Q: The target is a DUF6894 family protein from Qipengyuania, possibly just one domain of it: MDTSMPRYFFDLHDNFTETDDLGTELLDDPAARIAAVQFAGEVLKNEPEILEVGTLQIDARDTEGNILFTVDIRLKDRR

The starting antibody Fv, numbered sequentially along its heavy (H:) and light (L:) chains, is: VH: QVQLQQSGPELVRPGVSVKISCKGSGYRTIIFNVHWVKQSHAESLEWIGVIQFFFGSTNYNQKFKDKATMTVDISSSTAYLELARLTSEDSAIYYCARIRGSPPDGDYWGQGTLVTVSS VL: DIVMTQTPKFLLVSAGDKVTITCKASQSVDNDLTWYQQKPGQSPKLLIYYANKRATGVPDRFTGSGYGTDFTFTISTVQAEDLAVYFCQQKLGGHLTFGGGTKVEIK

A: Every structure and outcome here is a model's prediction, not an experimental measurement.

Q: Would you keep or drop a design with H:Y27W, H:I30T, H:F54I and H:R100L?

A: Drop it; predicted binding suffers. Position H:27 trades its hydrogen bond to the target's Asp14 for one to Glu47 (unprefixed residues are always the target's). H:Thr30 loses the packing on Glu42 and Asn46, H:Ile54 misses Gln38, and uncharged H:Leu100 cannot keep the salt bridge to Glu18. The starting design remains the incumbent.

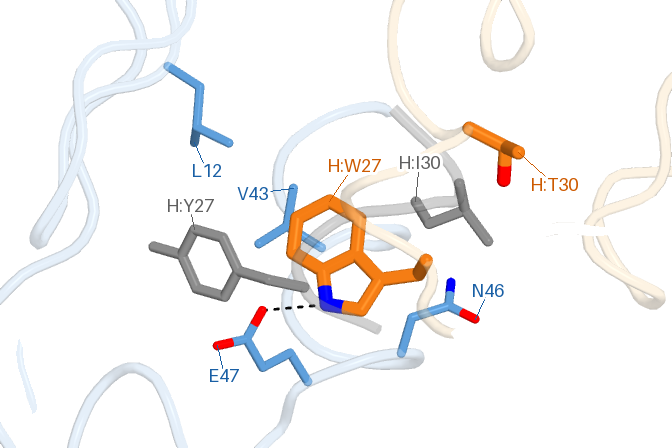
H:Y27W and H:I30T near Val43, Asn46 and Glu47, with old side chains gray (laid onto the new pose), new ones orange and target residues blue. The close-ups each come from a single predicted structure, whose polar contacts are dashed; only those that persist from model to model count as bonds in the text.

Q: How do H:Y27H, H:R28Q and H:F54L stack up against the incumbent?

A: Far behind in predicted binding, with no reliable pose. H:Arg28 forms salt bridges with Asp14 and Glu47, which neutral glutamine cannot do, though the two aromatic replacements may also matter.

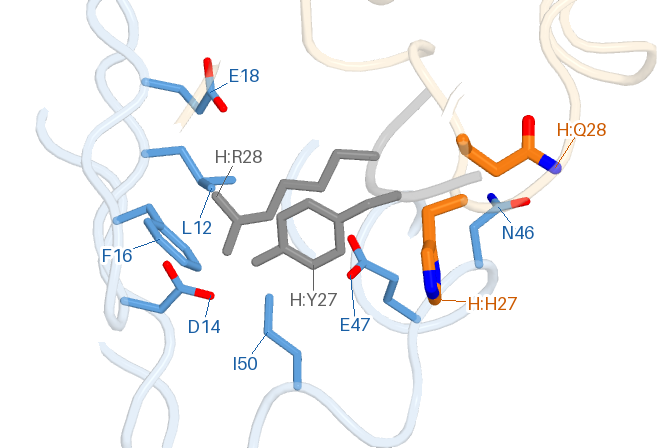
H:R28Q and H:Y27H laid onto the earlier pose, near Asp14, Phe16 and Glu47.

Q: Do H:F55Y and H:S57F make a stronger binder or a weaker one?

A: A much weaker one, as predicted, and its placement is uncertain. In the incumbent, H:Phe55 sits against Phe10, Thr24 and Phe39, while H:Ser57 hydrogen-bonds to Thr24 and the Gly23 backbone. An added hydroxyl may suit that greasy patch poorly, and phenylalanine lacks serine's bonding group.

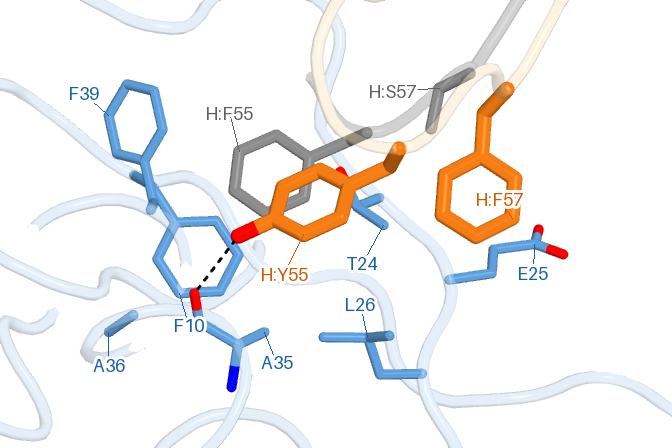
H:F55Y and H:S57F near Phe10, Thr24 and Phe39.

Q: Is binding worse with H:F54D, H:S57D and H:R100F?

A: Yes, predicted to be far worse, without a dependable pose. H:Phe54 ordinarily lies on the helix at Gln38, Phe39 and Glu42. Removing that ring and an arginine while adding two acids plausibly works against such an acidic target.

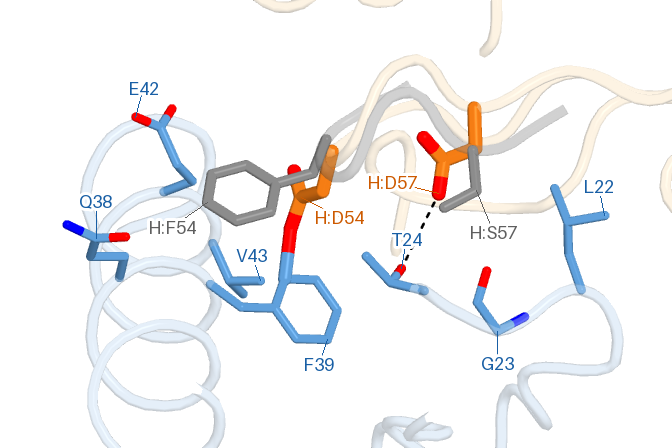
H:F54D and H:S57D near Thr24, Phe39 and Glu42.

Q: Would H:I30L, H:F54L, H:S57T and H:R100P tighten or loosen the grip?

A: Loosen it greatly, the model predicts. H:Leu30 loses Glu42, H:Leu54 loses Gln38, and H:Pro100 gives up the salt bridge. H:Thr57 retains a hydroxyl but not serine's hydrogen bonds, and H:Phe55 shifts from Phe39 to Ala35. Even conservative changes together seem to unsettle CDR-H2.

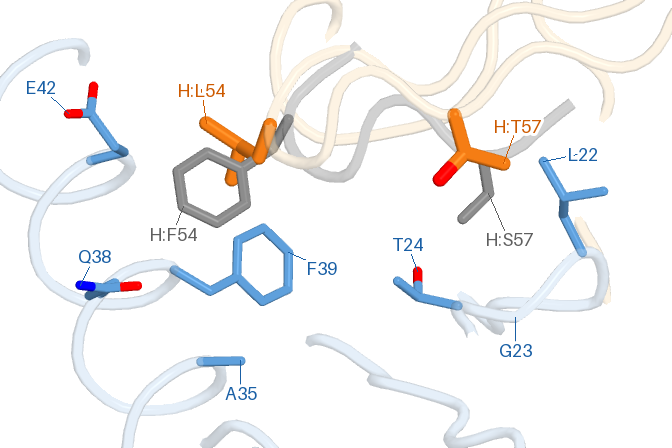
H:F54L and H:S57T near Thr24, Gln38 and Phe39.

Q: Keep or drop H:Y27G with H:N33S?

A: Either way; predicted binding hardly shifts, so the incumbent stays. Glycine gives up the tyrosine's bond to Asp14 and its packing on Phe16, and only grazes Glu47. H:Asn33 was merely brushing Leu22. The tyrosine's contacts appear more dispensable than they look.

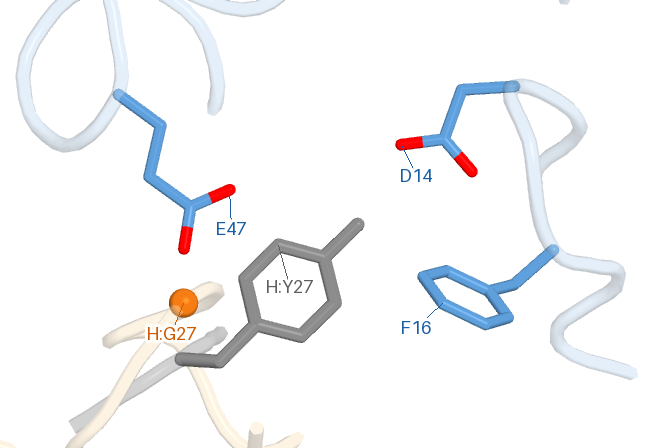
H:Y27G near Asp14, Phe16 and Glu47.

Q: Where do H:R28F and H:F55V stand against the incumbent?

A: Far behind it in the prediction, with no trustworthy pose. Phenylalanine offers Asp14 and Glu47 neither charge nor hydrogen bonds, and valine may be too short to span Phe10 and Phe39.

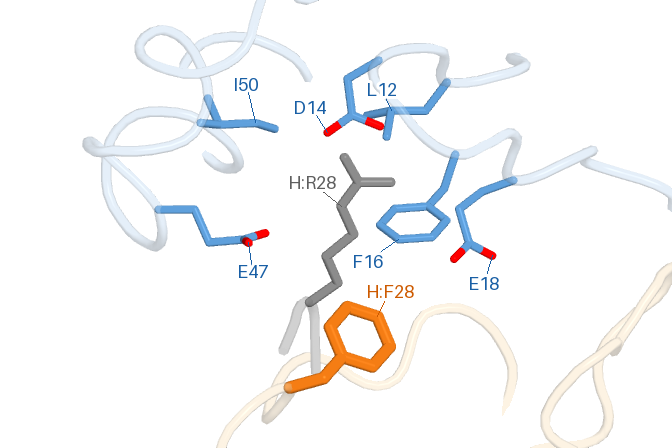
H:R28F laid onto the earlier pose, near Leu12, Asp14 and Glu47.

Q: Stronger or weaker with H:I30V, H:I31A, H:G101K and H:D107T?

A: A stronger binder is predicted, and it becomes the incumbent. H:Val30 keeps Glu42 and exchanges Asn46 for Val43, while H:Ala31 keeps Phe39 but leaves Leu12. Smaller side chains may seat CDR-H1 better against the helix. Positions H:101 and H:107 make no lasting contact before or after, though their more positive charge could help. No single change can take the credit.

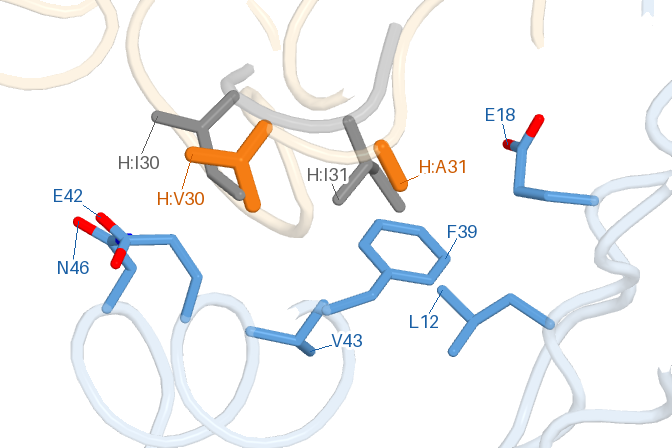
H:I30V and H:I31A near Phe39, Glu42 and Val43.

Q: Do H:R28S, H:V50N and H:S57L make binding worse?

A: Yes, much worse by prediction. H:Ser28 hydrogen-bonds to Asp14 but lacks arginine's salt bridge and its packing on Leu12 and Phe16. Polar H:Asn50 scarcely meets Leu22, where valine packed, and H:Leu57 rests on Thr24 without serine's hydrogen bonds.

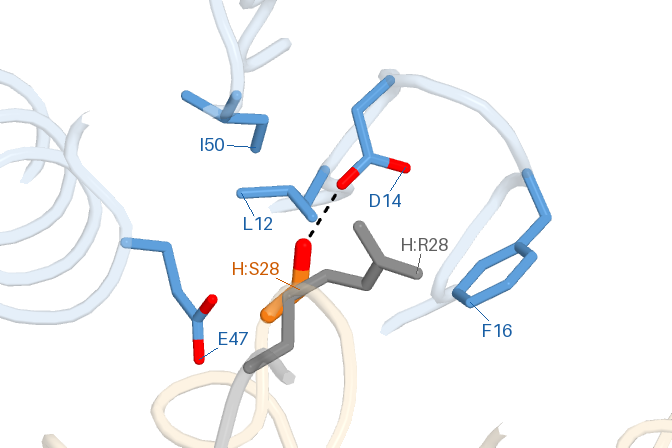
H:R28S near Leu12, Asp14 and Phe16.

Q: Would H:F55R and H:R100Y tighten the hold or loosen it?

A: The expected hold is far looser. H:Arg55 loses the packing on Phe10 and Phe39 and only skims nearby residues, suggesting that this patch wants a nonpolar ring. H:Tyr100 forfeits arginine's links to Glu18 and the Thr17 backbone.

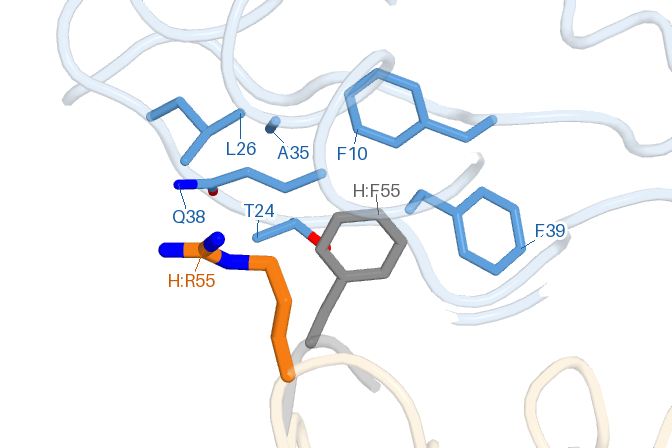
H:F55R near Phe10, Thr24 and Phe39.

Q: Would you keep H:F54T, H:S57Y, H:T58D and L:G94D?

A: Drop them; predicted binding suffers badly. H:Thr54 misses Gln38, and H:Tyr57 abandons the bonds to Gly23 and Thr24 for one to Arg7. H:Asp58 makes no stable contact, while L:Asp94 picks up Leu22. The new contacts apparently do not repay the losses, and the added acids may hurt too.

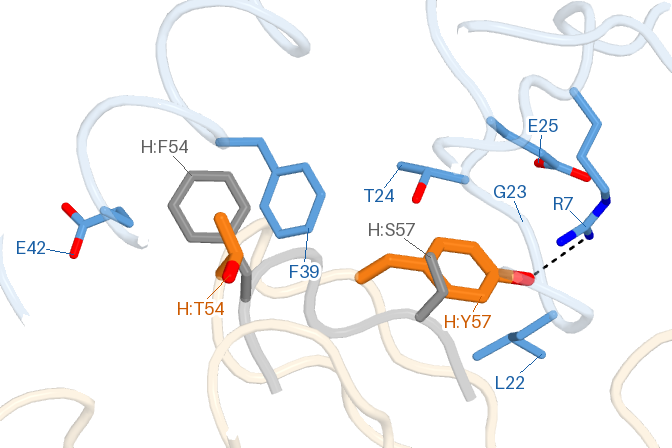
H:S57Y and H:F54T near Arg7, Thr24 and Phe39.

Q: How do H:F55Y and H:S57K compare with the incumbent?

A: Far behind on predicted binding, with the pose unresolved. Lysine's charge might seem apt for this target, but its length probably prevents serine's close bonds to Gly23 and Thr24. The tyrosine's share of the loss cannot be separated.

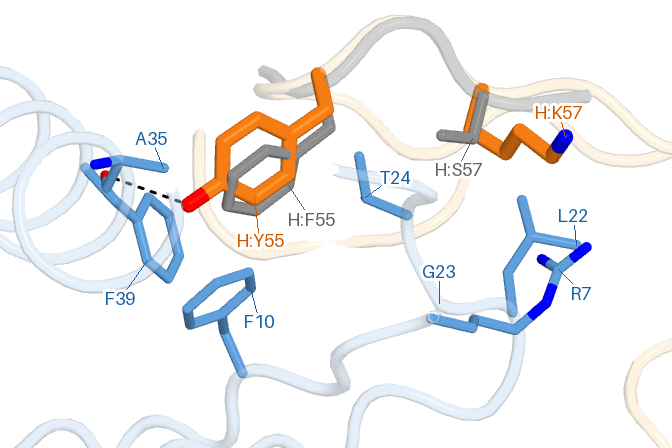
H:F55Y and H:S57K near Phe10, Gly23, Thr24 and Phe39.

Q: Which describes H:R28H with H:P104E, stronger or weaker?

A: Stronger, as computed, so both carry forward. Histidine gives up the salt bridge but hydrogen-bonds to Asp14 and Glu18, keeping the Leu12 packing and the backbone bond to Glu47. A compact polar ring may suit this mix of acidic and nonpolar neighbors. H:Asn33 gains a bond to Asp21, while H:Gln52 loses its bonds to Asp20 and Thr24. Position H:104 has no steady contact either way, so its role is unexplained.

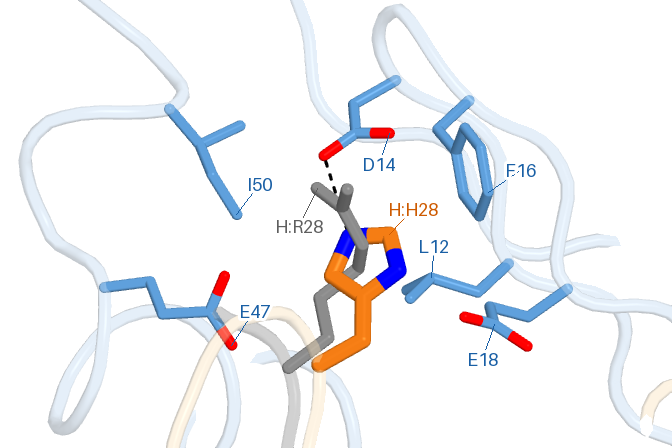
H:R28H near Leu12, Asp14, Glu18 and Glu47.

Q: Is a design with H:H28G and H:R100S worse at binding?

A: Yes, worse in the prediction. H:Gly28 retains only the backbone bond to Glu47, and H:Ser100 loses the salt bridge. Both side chains thus release Glu18, which H:Gln52 regaining Asp20 seemingly cannot offset.

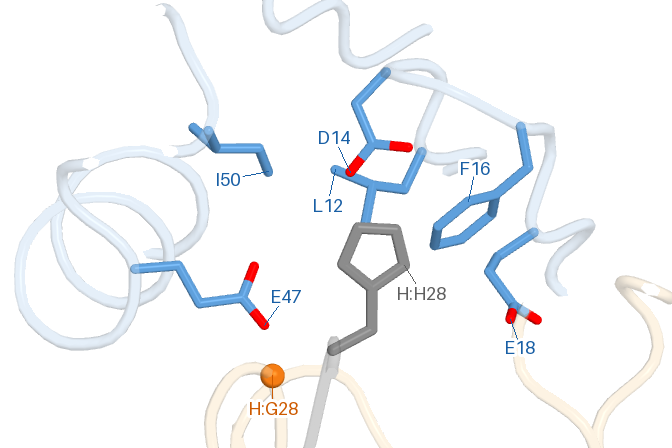
H:H28G near Asp14, Glu18 and Glu47.

Q: Would H:H28K, H:V50P and H:R100E tighten or loosen the grip?

A: Likely neither; predicted binding is comparable, and the incumbent stands. H:Glu100 loses Glu18, but H:Lys28 forms salt bridges to both Glu18 and Asp14, perhaps compensating. H:Pro50 packs against Leu22 as valine does. Arginine at H:100 therefore looks replaceable, at least here.

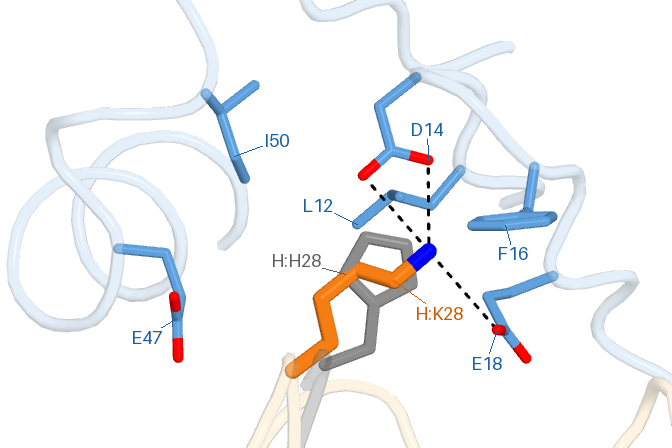
H:H28K near Asp14 and Glu18.

Q: Keep or drop H:Q52H, H:S102D and L:G94S?

A: Keep them; predicted binding improves. H:His52 packs on Phe39, which glutamine only brushed, and L:Ser94 reaches Leu22 where glycine made no steady contact. H:Asp102 loses serine's faint touch on Thr17. Elsewhere, H:Asn33 gains a bond to Asp20, and H:Phe32 takes over packing on Glu18 from H:His28. Fuller coverage of Phe39 and Leu22 may explain the gain.

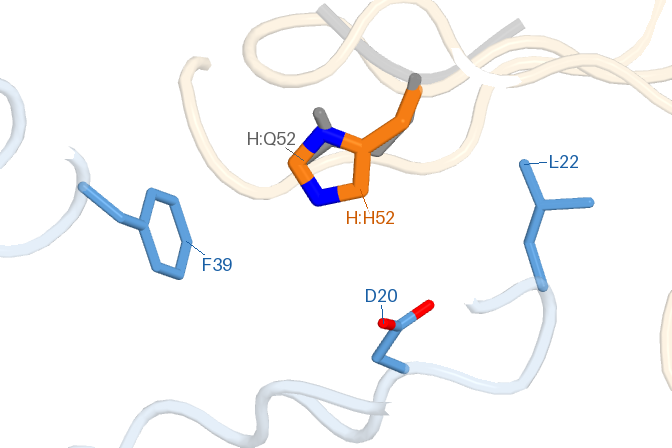
H:Q52H near Asp20, Leu22 and Phe39.

Q: Which design is best overall?

A: That one, predicted to bind far better than the start, with a confidently modelled interface. It carries H:R28H, H:I30V, H:I31A, H:Q52H, H:G101K, H:S102D, H:P104E, H:D107T and L:G94S.

Its sequence is: VH: QVQLQQSGPELVRPGVSVKISCKGSGYHTVAFNVHWVKQSHAESLEWIGVIHFFFGSTNYNQKFKDKATMTVDISSSTAYLELARLTSEDSAIYYCARIRKDPEDGTYWGQGTLVTVSS VL: DIVMTQTPKFLLVSAGDKVTITCKASQSVDNDLTWYQQKPGQSPKLLIYYANKRATGVPDRFTGSGYGTDFTFTISTVQAEDLAVYFCQQKLGSHLTFGGGTKVEIK

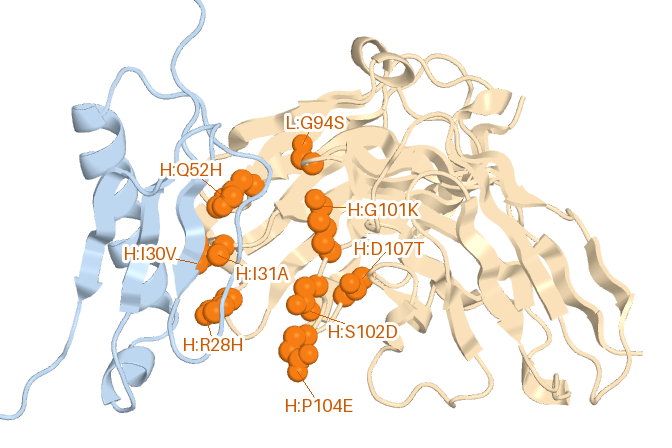
The whole final complex, with the target pale blue, the binder pale orange and side chains that differ from the start as orange spheres.

Q: What does this target want from a binder?

A: The predictions favor nonpolar cover around Phe39 and polar partners for the acidic loop, though every design combines changes, so individual roles are inferred. H:Phe54 and H:Phe55 cover the helix and Phe10, helped by H:His52 and small H:Val30 and H:Ala31. Little H:Ser57 bonds to Thr24, and valine or proline at H:50 meets Leu22, as does L:Ser94.

For the acids, the predictions favor a long or ring-shaped hydrogen-bond donor at H:28, namely histidine, lysine or arginine, facing Asp14. H:Arg98 pairs with Glu18, L:Lys91 with Asp21, and H:Asn33 with Asp20 and Asp21. H:Tyr27 and H:Arg100 seem more negotiable.

They argue against replacing H:Phe54, H:Phe55 or H:Ser57, since every design that does so falls behind, and against stripping the side chain at H:28 of its reach or its basic group.